A proline in a surface loop, flanked by a lysine and a phenylalanine, marked the middle of the site on the target, a response regulator receiver protein from Cyanobacteriota. The binder was an 87-residue minibinder with three helices. All structures and effects here came from computational prediction, and none was confirmed by experiment.

Target sequence: MSRILIAEDEERIAAFIEKGLINNGFQVAIADNGEAALQMLEDDAFDLLLLDMQLPIKSGWIVLEKLQAQKKYIPIIIISAYFDAREVINKLPNQNIIDYVAKPFRFADLLMRIQNSLRLSNSYLAQI

Starting binder: MSLEEEEEFLERLIAFIKEKIQMYEDYVKEGGGDELLNYGDSPEERREAEELKERLQPQAERDIAKLKAELAEAEAELAAVRARRAQ

Structure prediction before any mutation:
């Protein structure tokens, strides 16, 4: 059973994602700021991070920088309302960032990308 | 960055922008905001979900317009790079 961390400060969006993922057989945890997300990633094992770039206390960009500095390699799907497409393209492909989802999104689109990301990660791990 | 590298970057950028536009258009067209109404049953939770839905729909529409403008700019830039390479 895959365990997903949602780093999202908007409670209604986080609850929406959480409910949908639980209904699809995932374990879910929520961090409502970047510092909490980093602490939870340090304290527990997750298979995927859903990362909102506009988090309070420590932004999503700071979370990404710290994970890279720590050489922590967890698959990340970025969720963001608006962002510079050129900036995102420059960061993809990245060892951690494997996809993005624009806010707002349909749950079906998010679920498909999560499932694809976890499927690819499992294939890579099986080959090692 | 060489002209070849610049052309490849712009092609990737255009494909990425087109994908984002499609995701937003599907959200608007297929009632993506209605899914928010399913996450809570209390009157307060439903009211908050409705408020979020009402905020997100116009936001998606504005973002589509903005992305279409960015697409047009990237396409013009690509055409200019291709013209320079043909010289």
């Amino acid at each position: 059973m895959s365990r997903i961390l949602i780093a999202e400060d908007e409670e209604r969006i986080a609850a929406f994602i959480e409910k949908g993922l639980i209904n699809n057989g995932f374990q879910v945890a929520i961090a409502d700021n970047g510092e909490a997300a980093l602490q939870m990633l340090e304290d527990d094992a997750f298979d995927l991070l859903l990362l909102d770039m506009q988090l309070p206390i420590k932004s999503g960009w700071i979370v990404l920088e710290k994970l890279q500095a720590q050489k922590k390699y967890i698959p990340i799907i970025i969720i963001s309302a608006y962002f510079d497409a050129r900036e995102v393209i420059n960061k993809l492909p990245n060892q951690n960032i494997i996809d993005y989802v624009a806010k707002p999104f349909r749950f079906a689109d998010l679920l498909m990308r999560i499932q694809n990301s976890l499927r690819l990660s499992n294939s890579y791990l099986a080959q090692i | 960055m060489s002209l070849e590298e610049e052309e490849e970057f712009l092609e990737r950028l255009i494909a990425f922008i087109k994908e984002k536009i499609q995701m937003y258009e599907d959200y608007v067209k297929e009632g993506g905001g209605d899914e928010l109404l399913n996450y809570g049953d209390s009157p307060e939770e439903r009211r908050e979900a409705e408020e979020l839905k009402e905020r997100l729909q116009p936001q998606a529409e504005r973002d589509i317009a903005k992305l279409k403008a960015e697409l047009a700019e990237a396409e013009a830039e690509l055409a200019a790079v291709r013209a320079r390479r043909a010289q």

Step 1 made L13W in the binder's first helix and was predicted to destabilize the complex severely. The leucine had rested against target A85 and R86, and with tryptophan the binder could not be placed reliably. The larger ring may have been hard to accommodate in this background. The starting design remained the running best.

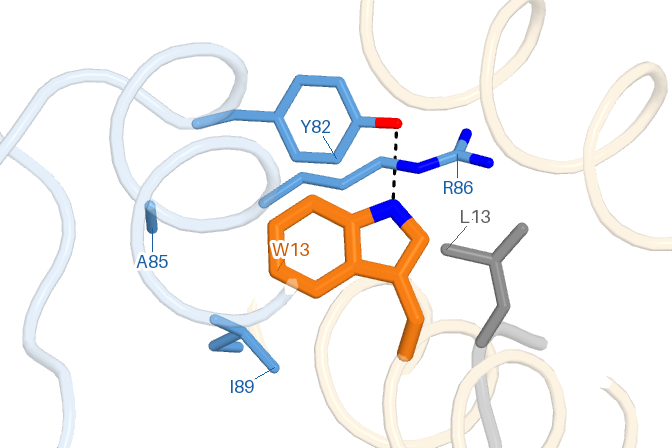
L13W near target Y82, A85, R86 and I89, with the old side chain gray, the new one orange and target residues blue. Throughout, dashed lines are the polar contacts of just the one model drawn; the text counts only contacts that most of the models share.

Step 2 combined F9Y, K20L, Y24L and Y27Q, which together were predicted to destabilize the complex. In this first-helix row, binder F9 had met target I89 and N90, binder K20 had met target F83 and Y100, and the two tyrosines had covered the target's P104 loop. The variant had no dependable binding mode, so the loss could not be traced to one substitution. All were dropped.

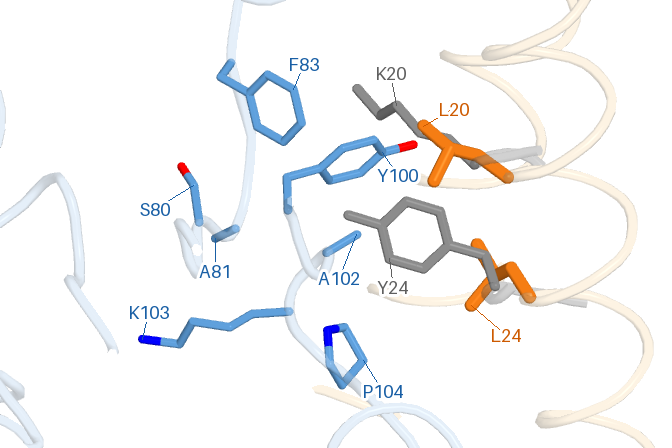
Y24L and K20L, overlaid on the earlier pose, near target F83, Y100, K103 and P104.

Step 3 paired E48L with K66Q in the third helix, and the predicted destabilization was large. Binder E48 had formed a salt bridge with target R12, and binder K66 had leaned on target Y82. Leucine cannot pair with arginine's charge, but with two changes and an uncertain placement, the cause stayed open. Neither was kept.

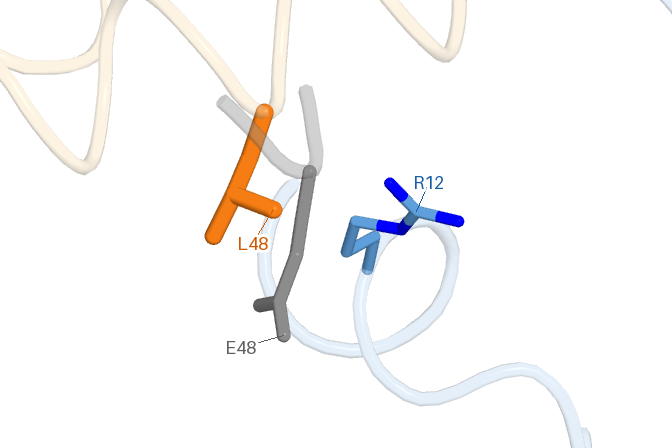
E48L beside target R12.

Step 4, L56I alone, was predicted to destabilize the complex sharply and was discarded. The third-helix leucine had touched target P104, whereas the isoleucine variant found no convincing position. Branching close to the backbone may have suited the helix or the proline surface poorly.

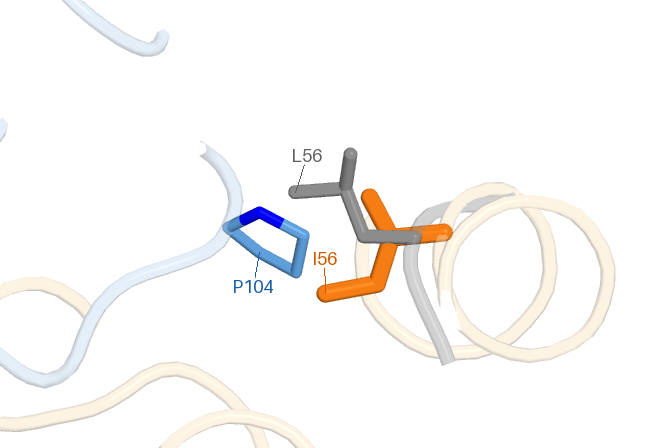
L56I, overlaid on the earlier pose, beside target P104.

In step 5, F9Y, Y27F, E30R and E48D were predicted to destabilize the complex heavily. Binder E30 had paired with target R106, so arginine there would have replaced attraction with repulsion. The shorter D48 might also have struggled to reach target R12. Without a trustworthy pose, neither idea could be separated from the two aromatic swaps, and the starting design stood.

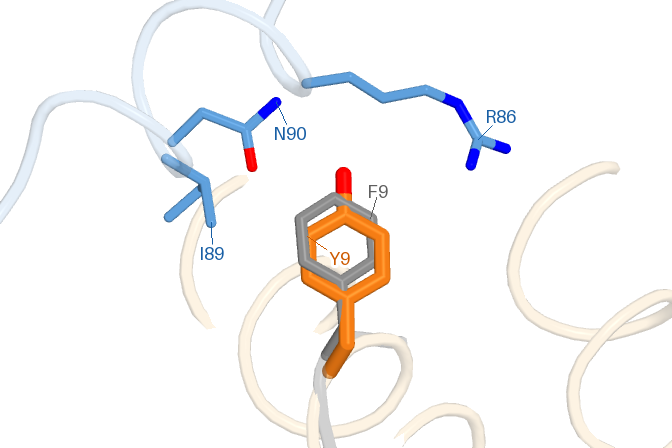
F9Y, overlaid on the earlier pose, near target R86, I89 and N90.

Step 6 introduced Y24F and D63N, a pair predicted to stabilize the complex. Binder F24 gave up the tyrosine's hydrogen bonds to the backbone of target A81 and K103 but kept its packing on target A102, K103 and P104. In the third helix, D63 had only grazed the target, while N63 hydrogen-bonded to the K103 backbone. The amide may have taken over the hydroxyl's role, since asparagine can donate a hydrogen bond and charged aspartate cannot. Both entered the running best.

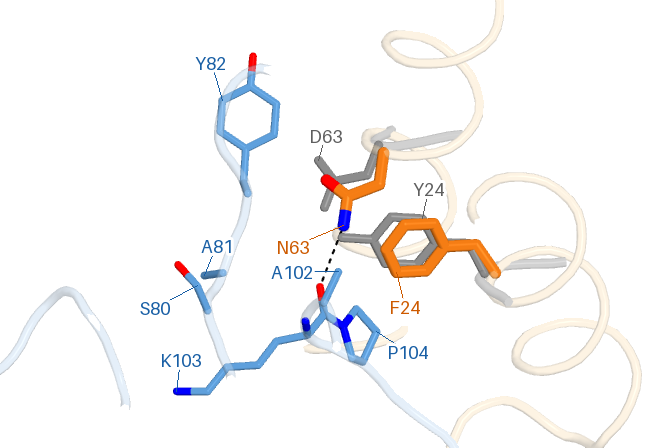
Y24F and D63N around target A81, Y82, A102, K103 and P104.

Step 7 tried L13M, L36F, L56N and E70D, and the set was predicted to destabilize the complex. Binder M13 kept the leucine's partners, and N56 still met target P104, though with a more polar group. In the second helix, F36 largely lost the leucine's contact with target F16. Binder D70 shed an unfavorable approach to target D84 but had no lasting partner. Poorer nonpolar packing plausibly outweighed that relief, and the set was dropped.

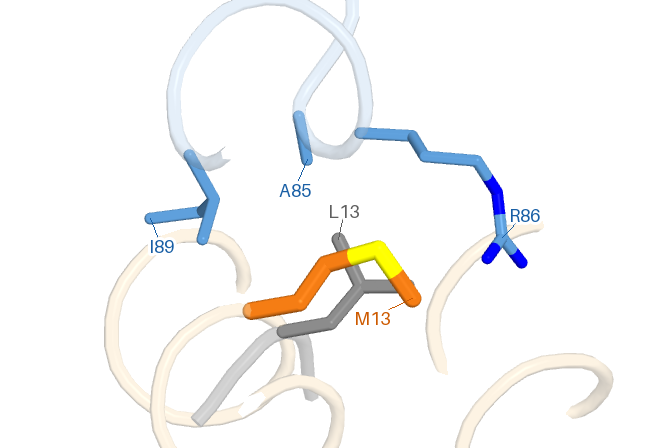
L13M against target A85, R86 and I89.

Step 8 made L67A, which was predicted to stabilize the complex. The third-helix leucine had made no consistent target contact, yet the smaller alanine packed against target Y82. Binder K20 and F24 also reached that tyrosine, and binder E48 gained a salt bridge to target R12. Removing bulk apparently let the target's ring settle between the binder helices. A67 joined the running best.

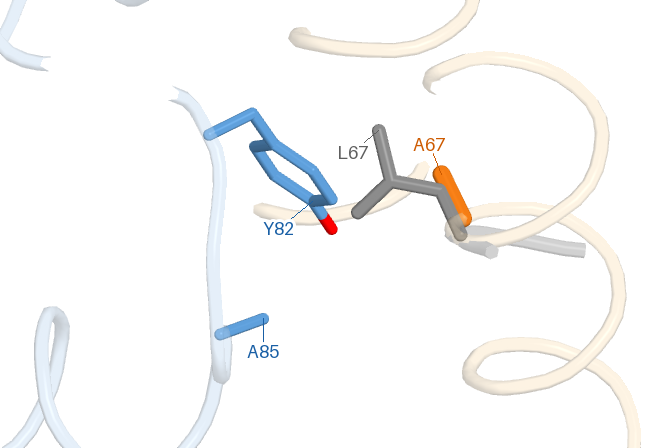
L67A near target Y82 and A85.

For step 9, F16W and E35D were predicted to destabilize the complex. Binder W16 kept the phenylalanine's contacts with target A85, V88, I89 and Y100 and added Y82. Binder E35, in the second helix, had touched target F16 and hydrogen-bonded to the backbone of target F107, which the shorter aspartate scarcely reached. The salt bridge from binder E48 also disappeared. Lost reach was a plausible cause, though the tryptophan was not tested alone. Neither was retained.

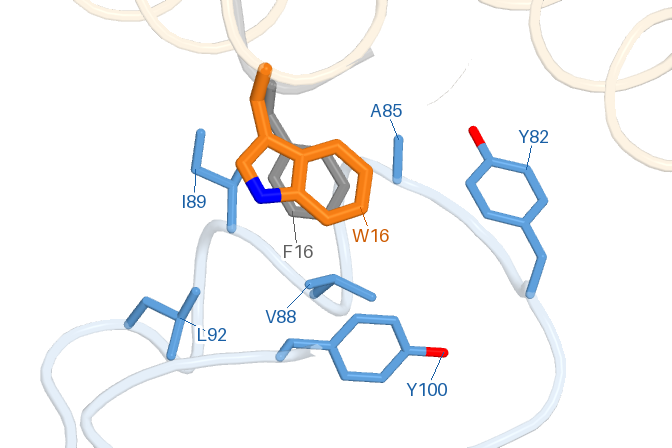
F16W among target Y82, A85, V88, I89, L92 and Y100.

Step 10 brought I17V, E19Q, L56Q and Q59D, with a large predicted destabilization of the complex. Binder V17 drew back from target A85, and the neutral Q19 lost the salt bridge to target R113. Binder Q56 stayed on target P104, but D59 nearly let go of it. The bridge between binder D26 and target R106 went too. These scattered losses probably added up, and the running best was unchanged.

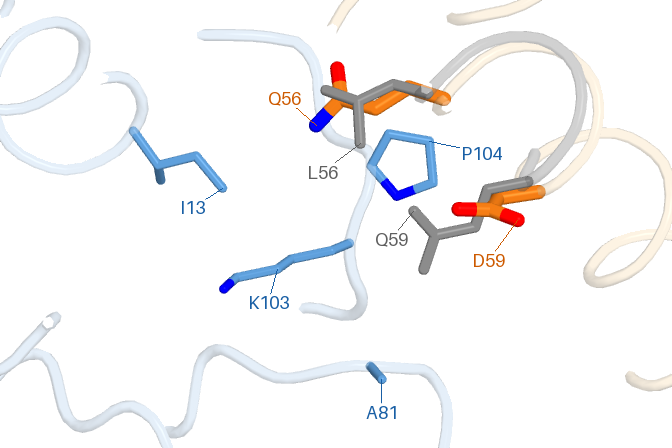
L56Q and Q59D near target I13, A81, K103 and P104.

Step 11, with E30Q, Y39F, L56Q and E77D, was predicted to destabilize the complex. Binder Q30 held target R106 by a hydrogen bond in place of a salt bridge. The second-helix Y39 had lain on target F16 and K19, while F39 only brushed K19. Binder D77 preserved the bridge to target R86, and Q56 again put a polar group on target P104. No single culprit emerged, and all four were dropped.

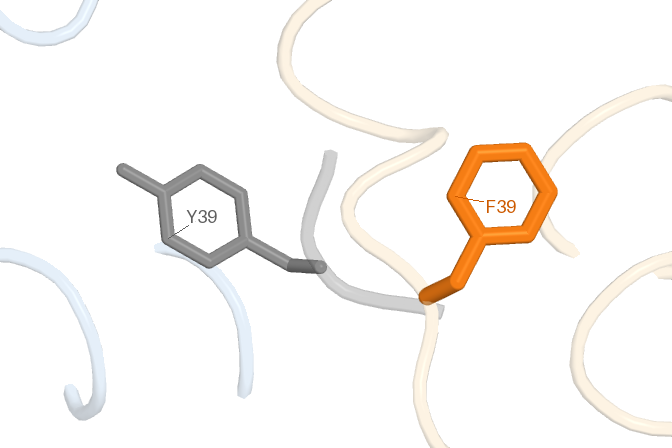
Y39F, with the old binder overlaid on the new pose and no target residue near enough to draw.

Step 12 combined E6R, L13W, L56W and E70D, which were predicted to stabilize the complex. Binder W56 extended the leucine's contact with target P104 to target I13, K103 and F105, as suits a broad nonpolar ring. Binder W13 retained target A85, R86 and I89 and added Y82. D70 kept a hydrogen bond to target Y82 without crowding the negative charge of target D84, while position 6 stayed out of steady contact. All four passed into the running best, with none individually credited. L13W had fared badly alone in step 1, so its effect appeared to depend on its surroundings, which now included F24, N63 and A67.

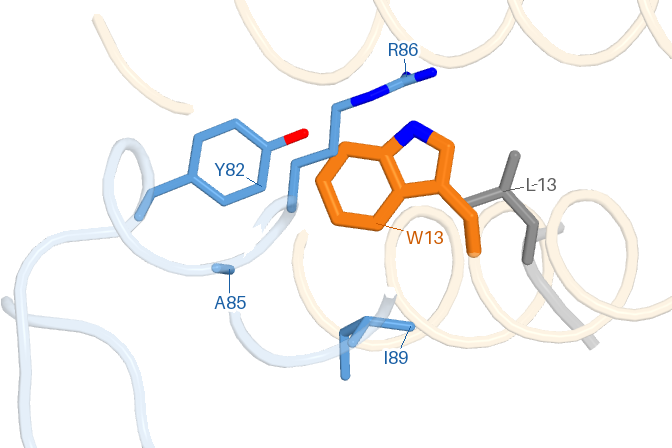
L13W against target Y82, A85, R86 and I89.

Step 13 made Y39K and was predicted to leave the stability of the complex about the same. The tyrosine had covered target F16, K19 and G20, whereas lysine found no regular partner. Binder N38 picked up target K19, perhaps in compensation. The ring seemed dispensable in this background, but the running best kept Y39.

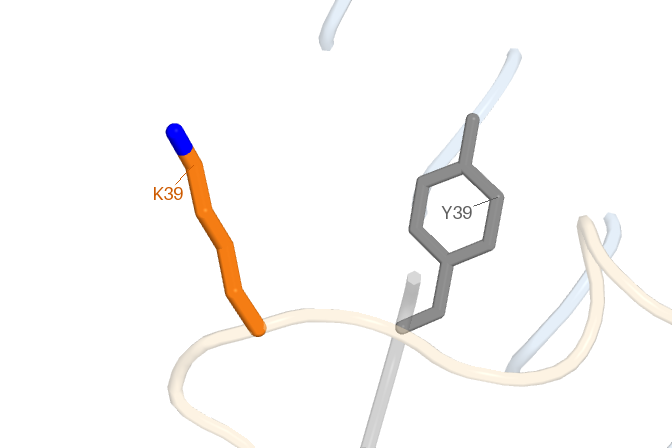
Y39K, with the old binder overlaid on the new pose and no target residue close enough to show.

In step 14, F9I and F16A were predicted to destabilize the complex. Binder F9 had packed on target R86, I89 and N90, and binder F16 on target Y82, A85, I89 and Y100. Neither smaller replacement held a contact, suggesting that this patch needed more reach from the first helix. Both phenylalanines stayed.

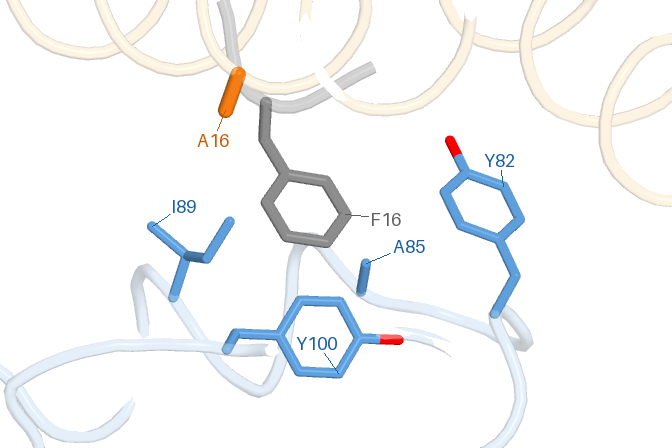
F16A near target Y82, A85, I89 and Y100.

Step 15, Y27M, was predicted to destabilize the complex strongly. Methionine touched the same target residues as tyrosine, P104, F105 and R106, so its contacts did not explain the size of the loss. A flat, rigid ring may have fitted this loop better than a flexible chain. Elsewhere, binder L52 and W56 shifted toward target F16, away from target I13 and K103 respectively. Y27 was retained.

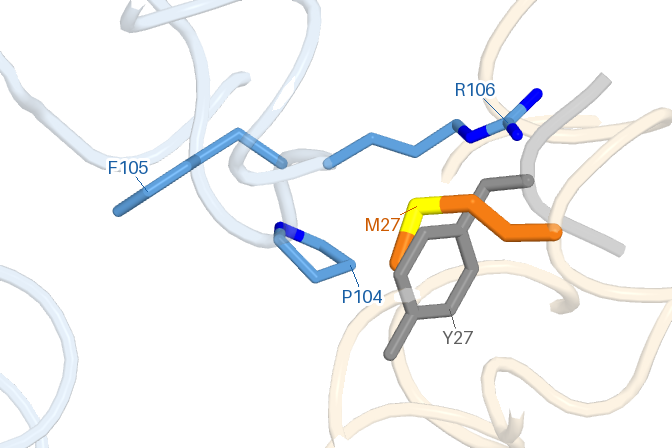
Y27M along target P104, F105 and R106.

With A60M in step 16, the predicted stability of the complex hardly moved. Both side chains met target P104 from the third helix, but with methionine, binder F24 lost that proline and binder W56 lost target K103. The extra bulk seemed only to rearrange the packing, and A60 stayed.

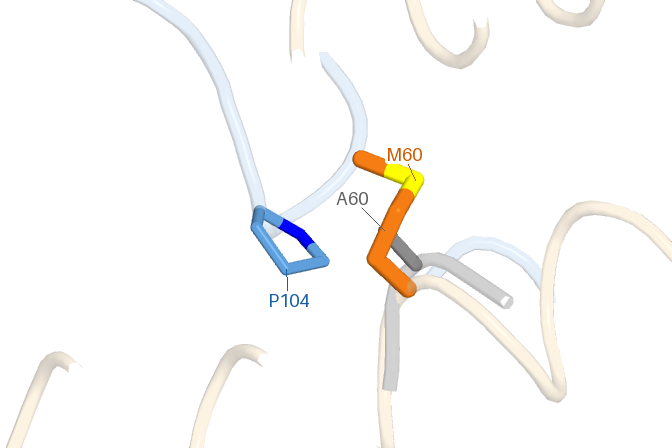
A60M beside target P104.

The best design overall came from step 12 and carried E6R, L13W, Y24F, L56W, D63N, L67A and E70D. It was predicted to form a much more stable complex than the starting design, with a confidently modelled interface.

Final binder: MSLEEREEFLERWIAFIKEKIQMFEDYVKEGGGDELLNYGDSPEERREAEELKERWQPQAERNIAKAKADLAEAEAELAAVRARRAQ

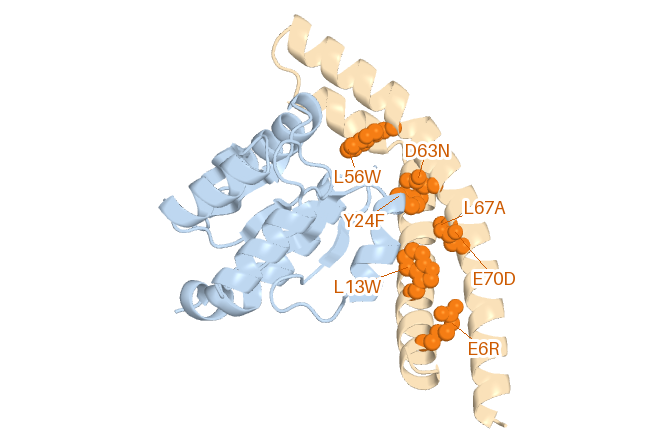
The whole final complex, with the target pale blue, the binder pale orange and side chains that differ from the start as orange spheres.

For this target, the predictions favored aromatic cover on two patches. Around the target's P104 loop, that meant binder F24, Y27 and W56, with N63 hydrogen-bonding to the backbone. On the target helix running from Y82 to N90, it meant binder F9 and F16, joined by W13 once the surroundings allowed. A small residue at binder position 67 left room for target Y82. At the rim, the favored design placed glutamates at binder positions 19, 45 and 51 against target R113, K19 and R12, and used the long E35 to reach the backbone of target F107 and A108. Binder positions 39 and 60 each tolerated the change tested alone.

The clearest things to avoid were methionine at binder position 27 and isoleucine at 56, each strongly unfavorable by itself. On weaker evidence from combined substitutions, the predictions also disfavored polar residues at 56, shrinking both 9 and 16, and shortening or neutralizing the acidic side chains at 19, 30, 35 and 48.